The target is a redoxin domain-containing protein from Alphaproteobacteria. Its binding site is a stretch of helical surface and neighbouring loops, which a 76-residue minibinder meets with its second and third helices.

Target sequence: MPALKPGQPLPRITLDMVDGGDLELGLATGQWQMLVVYRGRHCPRCKTYLSKLDRMQDAFAERGVRVVIASADPLVKAQADVAEFGWTLPCAYGLSEADMAALGLYISDPSSPQETDRRFAEPGLYVTNAEDQLHVVGLSNAASCRPDLDVVLDGIRGIQTKNLPVRGTVQ

Starting binder sequence: GLLETYRRMTEDEKDEYATLLKFYRRLRASRDANKRIAAQNPGLRPAADAQVAQNEYLMAQTMNDIELLLDRVRRR

A model of the two together, with the target as the first chain:
């Protein structure tokens, strides 16, 4: 079962960022945020998804949404991806297994040492409003099956424009 | 052929294709460099062989994704 409930804040998690500084989750900032968790450097499908997300940053920003990505990768791997693909997305790294569990993510062992050297999160997408209320959760256990980013953007627009309440709050 | 398939791609598909090719080429370059290291440096061979194996695994996964993209476009 997911650890998160819509309408609640994200768990308190602090992560280091590739370009320096910290990412603080679980605090209201006065700004909408979209957190996208990806599998790591070993994942080709993550690269295509995140490269599209990177190109869409201005569209999300026009709606007042800050986009940030994160993985369980160490700095060296996250930094290599950012450099190789030229991402300007704020990129956090070093999610622990406790962090991944708190976010309700599916966690995989590597299928072999050749895939990667540690457990990693399967994809997750989280949209929080200015008060850190979780509006959209999209979890997957398959790199090829993630929320369509254009659909997510349009959905956020609709929520904001119509002042829609958080849904899915039954405990 | 490939040119005809490429022309039928959407802009998102072209970006996806370019991203996968870029990753594949870098994996191949790393694999080839590590093969040379293994051949020339016996003390580094175990680490170089491990890197070659990882690169080849990821190359296969990436090529599979490229082929799935091409097939998706062709079937359309």
């Amino acid at each position: 079962m997911p650890a998160l409930k819509p309408g609640q804040p994200l768990p308190r998690i602090t992560l280091d960022m590739v370009d320096g500084g910290d990412l603080e989750l679980g605090l209201a900032t006065g700004q909408w945020q979209m957190l996208v968790v990806y599998r790591g450097r070993h994942c080709p499908r993550c690269k295509t998804y995140l490269s599209k997300l990177d190109r869409m940053q201005d569209a999300f920003a026009e709606r007042g949404v800050r986009v940030v990505i994160a993985s369980a990768d160490p700095l060296v791997k996250a930094q290599a991806d950012v450099a190789e693909f030229g991402w300007t997305l704020p990129c956090a790294y070093g999610l622990s297994e406790a962090d991944m569990a708190a976010l309700g993510l599916y966690i995989s062992d590597p299928s072999s040492p050749q895939e990667t050297d540690r457990r990693f999160a399967e994809p997750g997408l989280y949209v929080t409003n200015a008060e850190d209320q979780l509006h959209v959760v999209g979890l997957s256990n398959a790199a090829s099956c993630r929320p369509d980013l254009d659909v997510v953007l349009d959905g956020i627009r609709g929520i904001q424009t119509k002042n829609l309440p958080v849904r899915g709050t039954v405990q | 052929g490939l040119l005809e398939t490429y022309r039928r791609m959407t802009e998102d598909e072209k970006d996806e294709y370019a991203t996968l090719l870029k990753f594949y080429r870098r994996l191949r370059a790393s694999r080839d460099a590590n093969k040379r290291i293994a051949a020339q440096n016996p003390g580094l061979r175990p680490a170089a062989d491990a890197q070659v194996a990882q690169n080849e695994y990821l190359m296969a996964q990436t090529m599979n994704d490229i082929e799935l993209l091409l097939d998706r476009v062709r079937r359309r």

All structures and binding effects here come from computation, not measurement. Each variant is compared with the working design, the best binder so far.

## Y57L

Binder Tyr57, on helix 3, hydrogen-bonds to target Ser111 and lies against Gln114 and Glu115 in the same loop. Does Y57L reduce predicted binding?

Result: Yes, sharply. The variant cannot be placed on the target with confidence, so its contacts are unknown. Leucine lacks both the ring and the hydroxyl, which probably hold this loop.

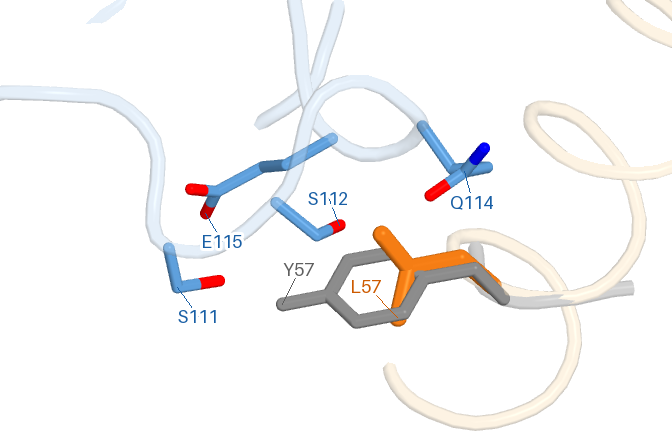
Y57L beside target Ser111, Gln114 and Glu115, with the old side chain gray, the new one orange and target residues blue. Throughout, dashed lines are the polar contacts of just the one model drawn; the text counts only contacts that most of the models share.

## D12Y

Binder Asp12, on helix 2, forms a salt bridge with target Lys52 and sits near the like-charged target Asp150. Should we expect the D12Y variant to bind worse?

Result: Yes, worse than the working design. No reliable bound arrangement emerges, though losing the charge that pairs with the lysine is a plausible cause.

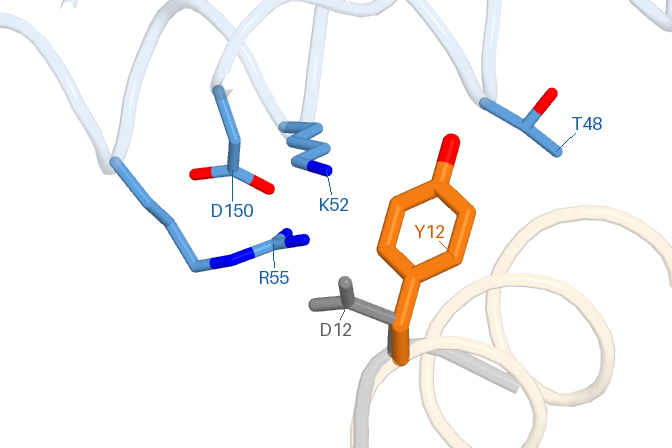
D12Y with target Lys52, Arg55 and Asp150.

## Q54S

Binder Gln54, on helix 3, hydrogen-bonds to the backbone of target Gln114. Would Q54S help or hurt the modelled interaction?

Result: Neither, really. Serine bonds to the same backbone, which may be why the shorter side chain suffices. Gln54 stays.

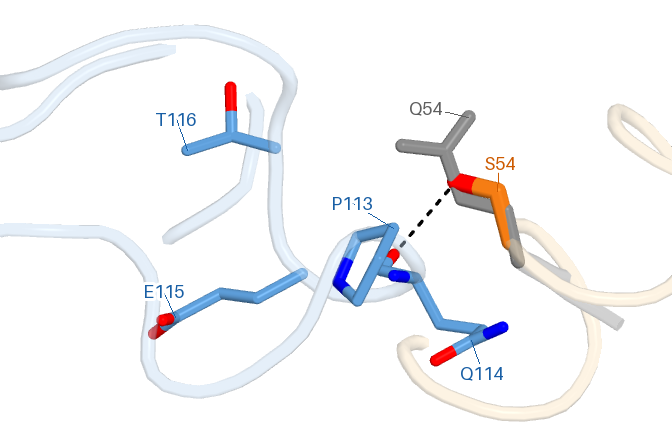
Q54S with target Gln114, Glu115 and Thr116.

## L20F

Binder Leu20, on helix 2, rests against target Pro44 and Thr48. Is the prediction for L20F better, worse or a tie?

Result: Better. Phenylalanine keeps those contacts and also reaches target Arg45, so its broad ring probably covers this surface more fully. Phe20 joins the working design.

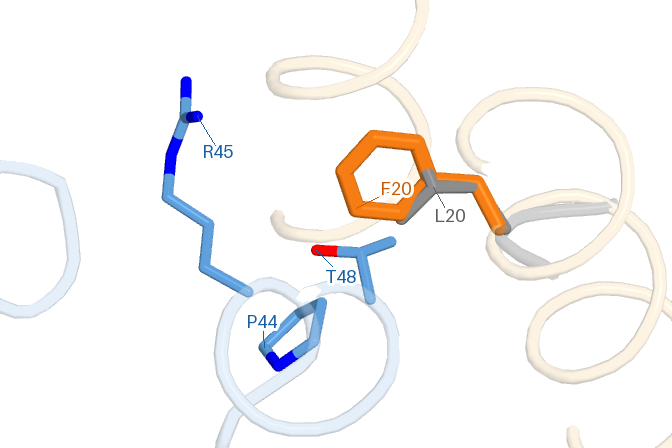
L20F with target Pro44, Arg45 and Thr48.

## D15H

Binder Asp15 lies against target Arg55 and forms a salt bridge with it. Suppose D15H were present: would we expect a poorer binder?

Result: No, a better one, and His15 is kept. Histidine touches the arginine without the salt bridge. Elsewhere, a like-charge encounter between binder Arg72 and target Arg45 disappears. That relief may contribute, as may a ring lying against arginine, but the contacts do not settle it.

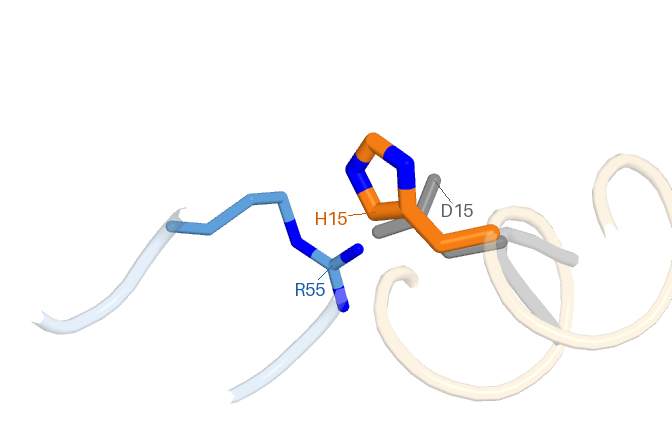
D15H with target Arg55.

## Q54S alongside His15 and Phe20

Binder Gln54 now touches target Gln114 and hydrogen-bonds to the target backbone at Gln114 and Glu115. Does Q54S reduce computed binding in this setting?

Result: No, it holds. Serine loses the bond to target Glu115 but keeps its grip on Gln114, suggesting that the lost bond is dispensable. The change is not carried forward.

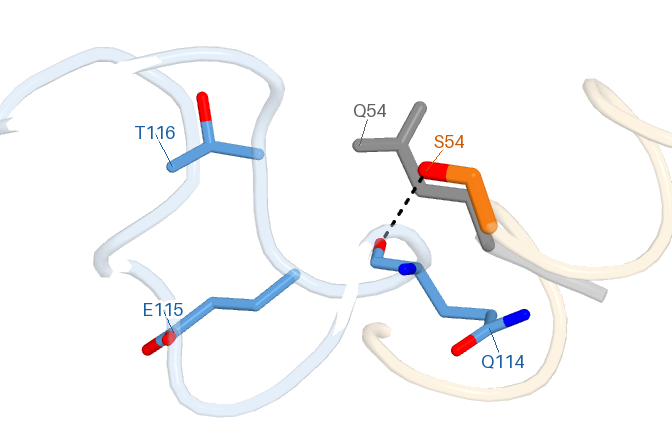
Q54S beside target Gln114, Glu115 and Thr116.

## E16L

Binder Glu16 sits against target Thr48. In choosing what to keep, should we expect E16L to bind worse than the working design?

Result: Yes, far worse. Leucine still touches the threonine, while binder Asp12 no longer packs against target Lys52 or lies near target Asp150. These shifts hardly explain so large a drop. Perhaps glutamate's charge suits a target helix rich in lysine and arginine.

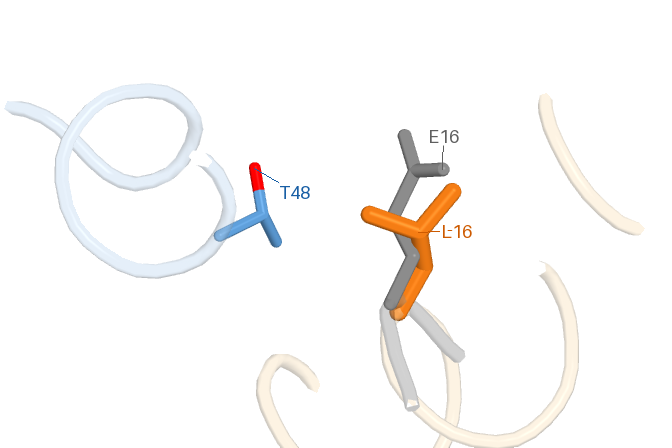
E16L with target Thr48.

## Q54I

Binder Gln54 offers its amide to the backbone of target Gln114 and Glu115. Would Q54I help or hurt predicted binding?

Result: Hurt. Isoleucine remains against target Gln114, but its side chain cannot hydrogen-bond, which probably leaves polar backbone groups without a partner.

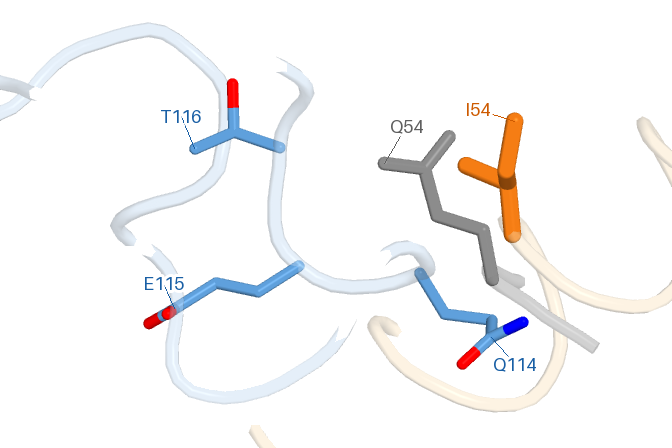
Q54I with target Gln114, Glu115 and Thr116.

## A53L

Binder Ala53 only grazes target Gln114. Which tag fits the prediction for A53L: better, worse or tie?

Result: Tie. Leucine makes the same marginal contact, so its extra bulk seems to go unused at this edge of the interface.

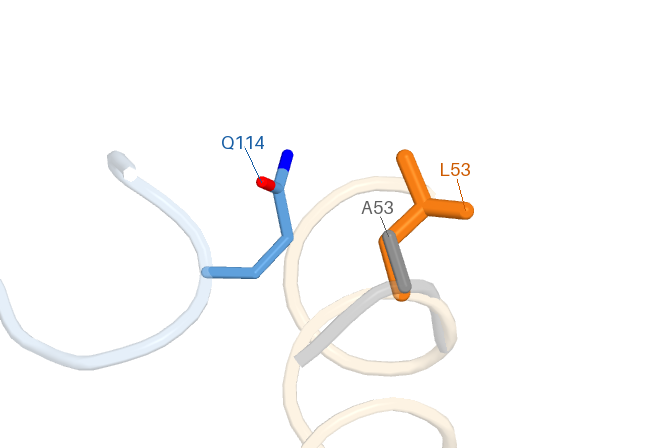
A53L with target Gln114.

## A53S

Binder Ala53 remains, just brushing target Gln114. Supposing A53S were present, would the modelled binder be poorer?

Result: No, about as good as before. Serine gains a hydrogen bond to that glutamine, but at the rim such a bond may merely replace one with water. Ala53 stays.

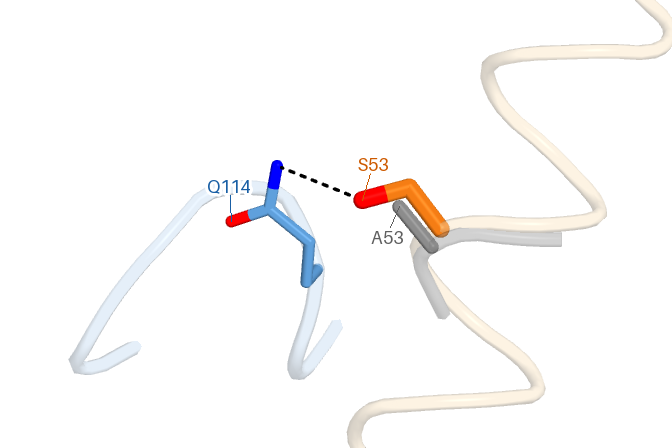
A53S with target Gln114.

## E16H

Binder Glu16 still leans on target Thr48. Does E16H reduce predicted binding?

Result: Yes, it reduces it. Histidine keeps the contact, as leucine does, so touching the threonine is not enough. Both changes remove a negative charge, and histidine's polarity may explain why it costs less.

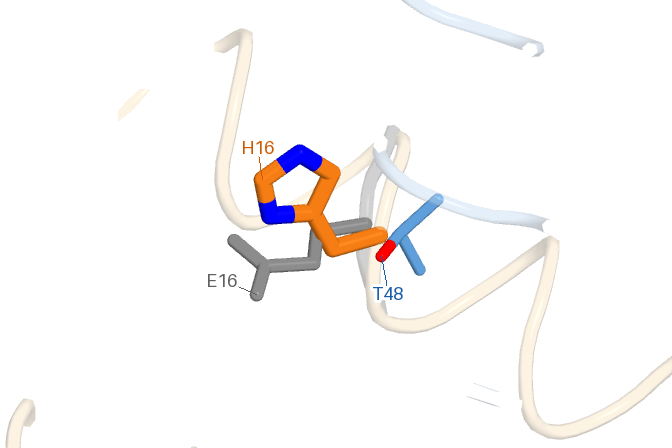
E16H with target Thr48.

## F20T

In the current model, binder Phe20 covers target Pro44 and Thr48. Should the F20T variant be expected to bind worse?

Result: Yes, much worse. Threonine loses the proline and scarcely reaches target Thr48. With phenylalanine also ahead of leucine, this position appears to reward a large nonpolar surface.

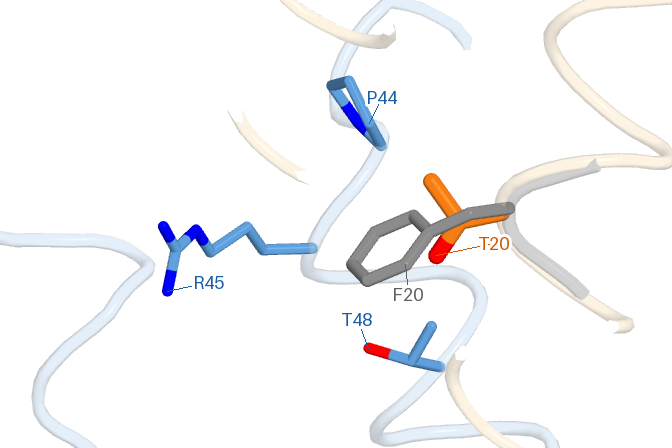
F20T with target Pro44, Arg45 and Thr48.

## F23Y

Binder Phe23 nestles among target Pro44, Lys47 and Phe85. Would F23Y help or hurt the computed interaction?

Result: Help. Tyrosine preserves the ring contacts and adds a hydrogen bond to the backbone of target Arg41. The gain likely comes from an already seated ring holding its hydroxyl beside a partner. Tyr23 is carried forward.

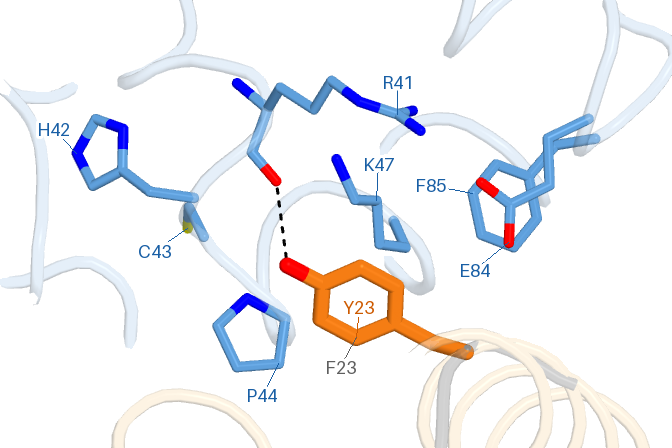
F23Y with target Arg41, Pro44, Lys47 and Phe85.

## D12Q

Binder Asp12, still near target Asp150, now touches target Lys52 and forms salt bridges with it and target Arg55. Is D12Q predicted to be better, worse or tied?

Result: Worse. Glutamine touches the lysine and hydrogen-bonds to the arginine, but makes no salt bridge. Attraction to these basic residues apparently outweighs repulsion from the target's aspartate.

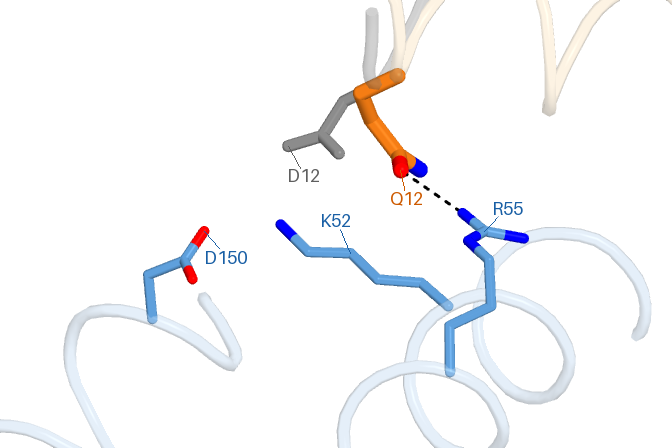
D12Q with target Lys52, Arg55 and Asp150.

## D12E

Binder Asp12 pairs its charge with target Lys52 and Arg55. Suppose D12E lengthened the side chain: would predicted binding be poorer?

Result: No, about the same. Glutamate lies against the lysine and forms a salt bridge with the arginine. Given the results for tyrosine and glutamine, charge seems to matter more than length. Asp12 stays.

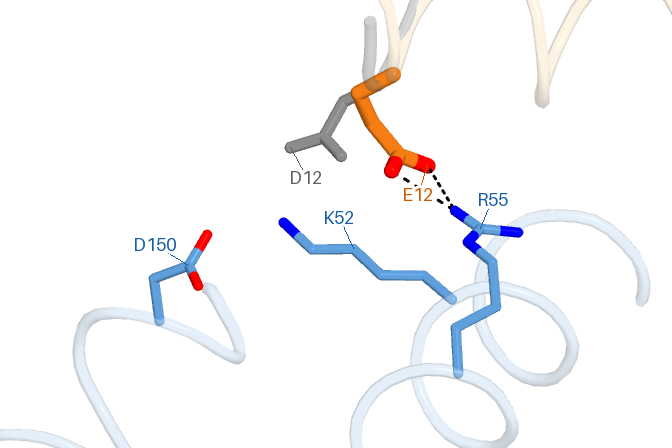
D12E with target Lys52, Arg55 and Asp150.

## Q54N

In the present working design, binder Gln54 hydrogen-bonds to the backbone of target Gln114. Does Q54N reduce modelled binding?

Result: Yes, it does. Asparagine bonds to the backbone of target Gln114 and Glu115, while distant binder Asp12 loses its packing against target Lys52. Since serine is tolerated, neither shortening nor hydrogen bonding alone explains this. A small shift in how the binder sits is possible.

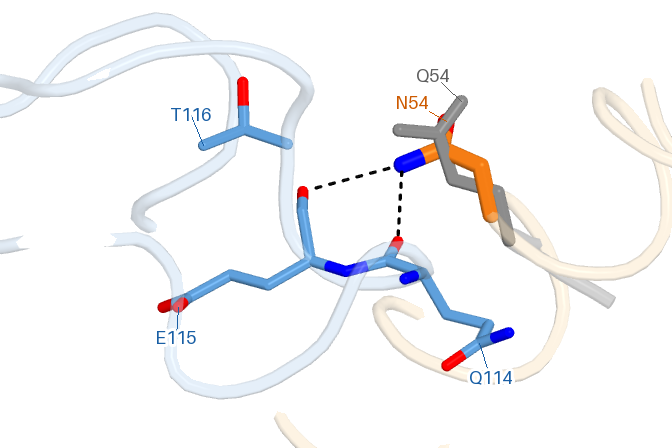
Q54N with target Gln114, Glu115 and Thr116.

## R26I

Binder Arg26 rests on target Glu84 and forms a salt bridge with it, while lying near the positive target Arg41. Should we expect R26I to bind worse than the working design?

Result: No, it is predicted to bind better. Isoleucine gives up the salt bridge but contacts target Glu84 and Phe85. Nonpolar contact with that ring and relief from charge repulsion probably repay the loss. Ile26 is kept.

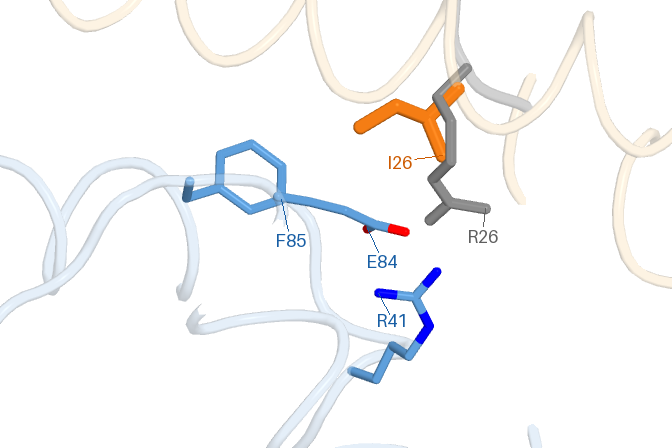
R26I with target Arg41, Glu84 and Phe85.

## What the target wants

The best design overall carries D15H, L20F, F23Y and R26I. It is predicted to bind far better than the start, and its interface is modelled with confidence.

Final binder sequence: GLLETYRRMTEDEKHEYATFLKYYRILRASRDANKRIAAQNPGLRPAADAQVAQNEYLMAQTMNDIELLLDRVRRR

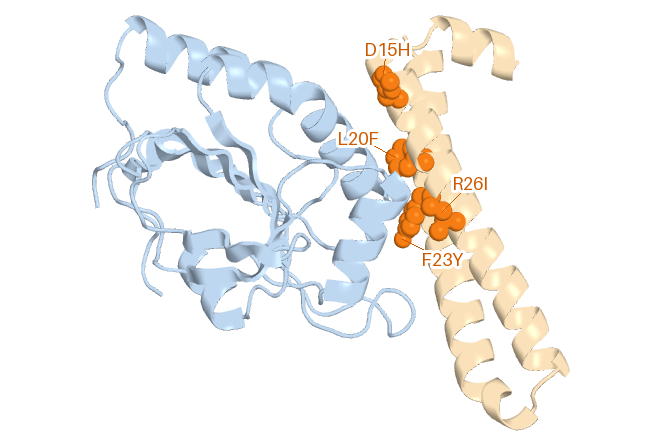
The final complex, with the target pale blue, the binder pale orange and the side chains changed by D15H, L20F, F23Y and R26I as orange spheres.

On binder helix 2, the predictions favor broad coverage of the surface around target Pro44, Thr48 and Phe85. That means a large ring at position 20, a tyrosine at 23 that reaches the backbone of target Arg41, and nonpolar isoleucine at 26. Facing the basic stretch around target Lys52 and Arg55, they favor either acid at binder position 12 and glutamate at 16. Yet a salt bridge is not always preferable, since histidine beats aspartate at 15.

On binder helix 3, they favor tyrosine at 57 and glutamine or serine at 54, against the target loop around Gln114. Position 53 accepts alanine, leucine or serine alike. The choices to avoid, by these predictions, are removing the negative charge at 12 or 16, shrinking the side chain at 20, putting leucine at 57, and placing isoleucine or asparagine at 54.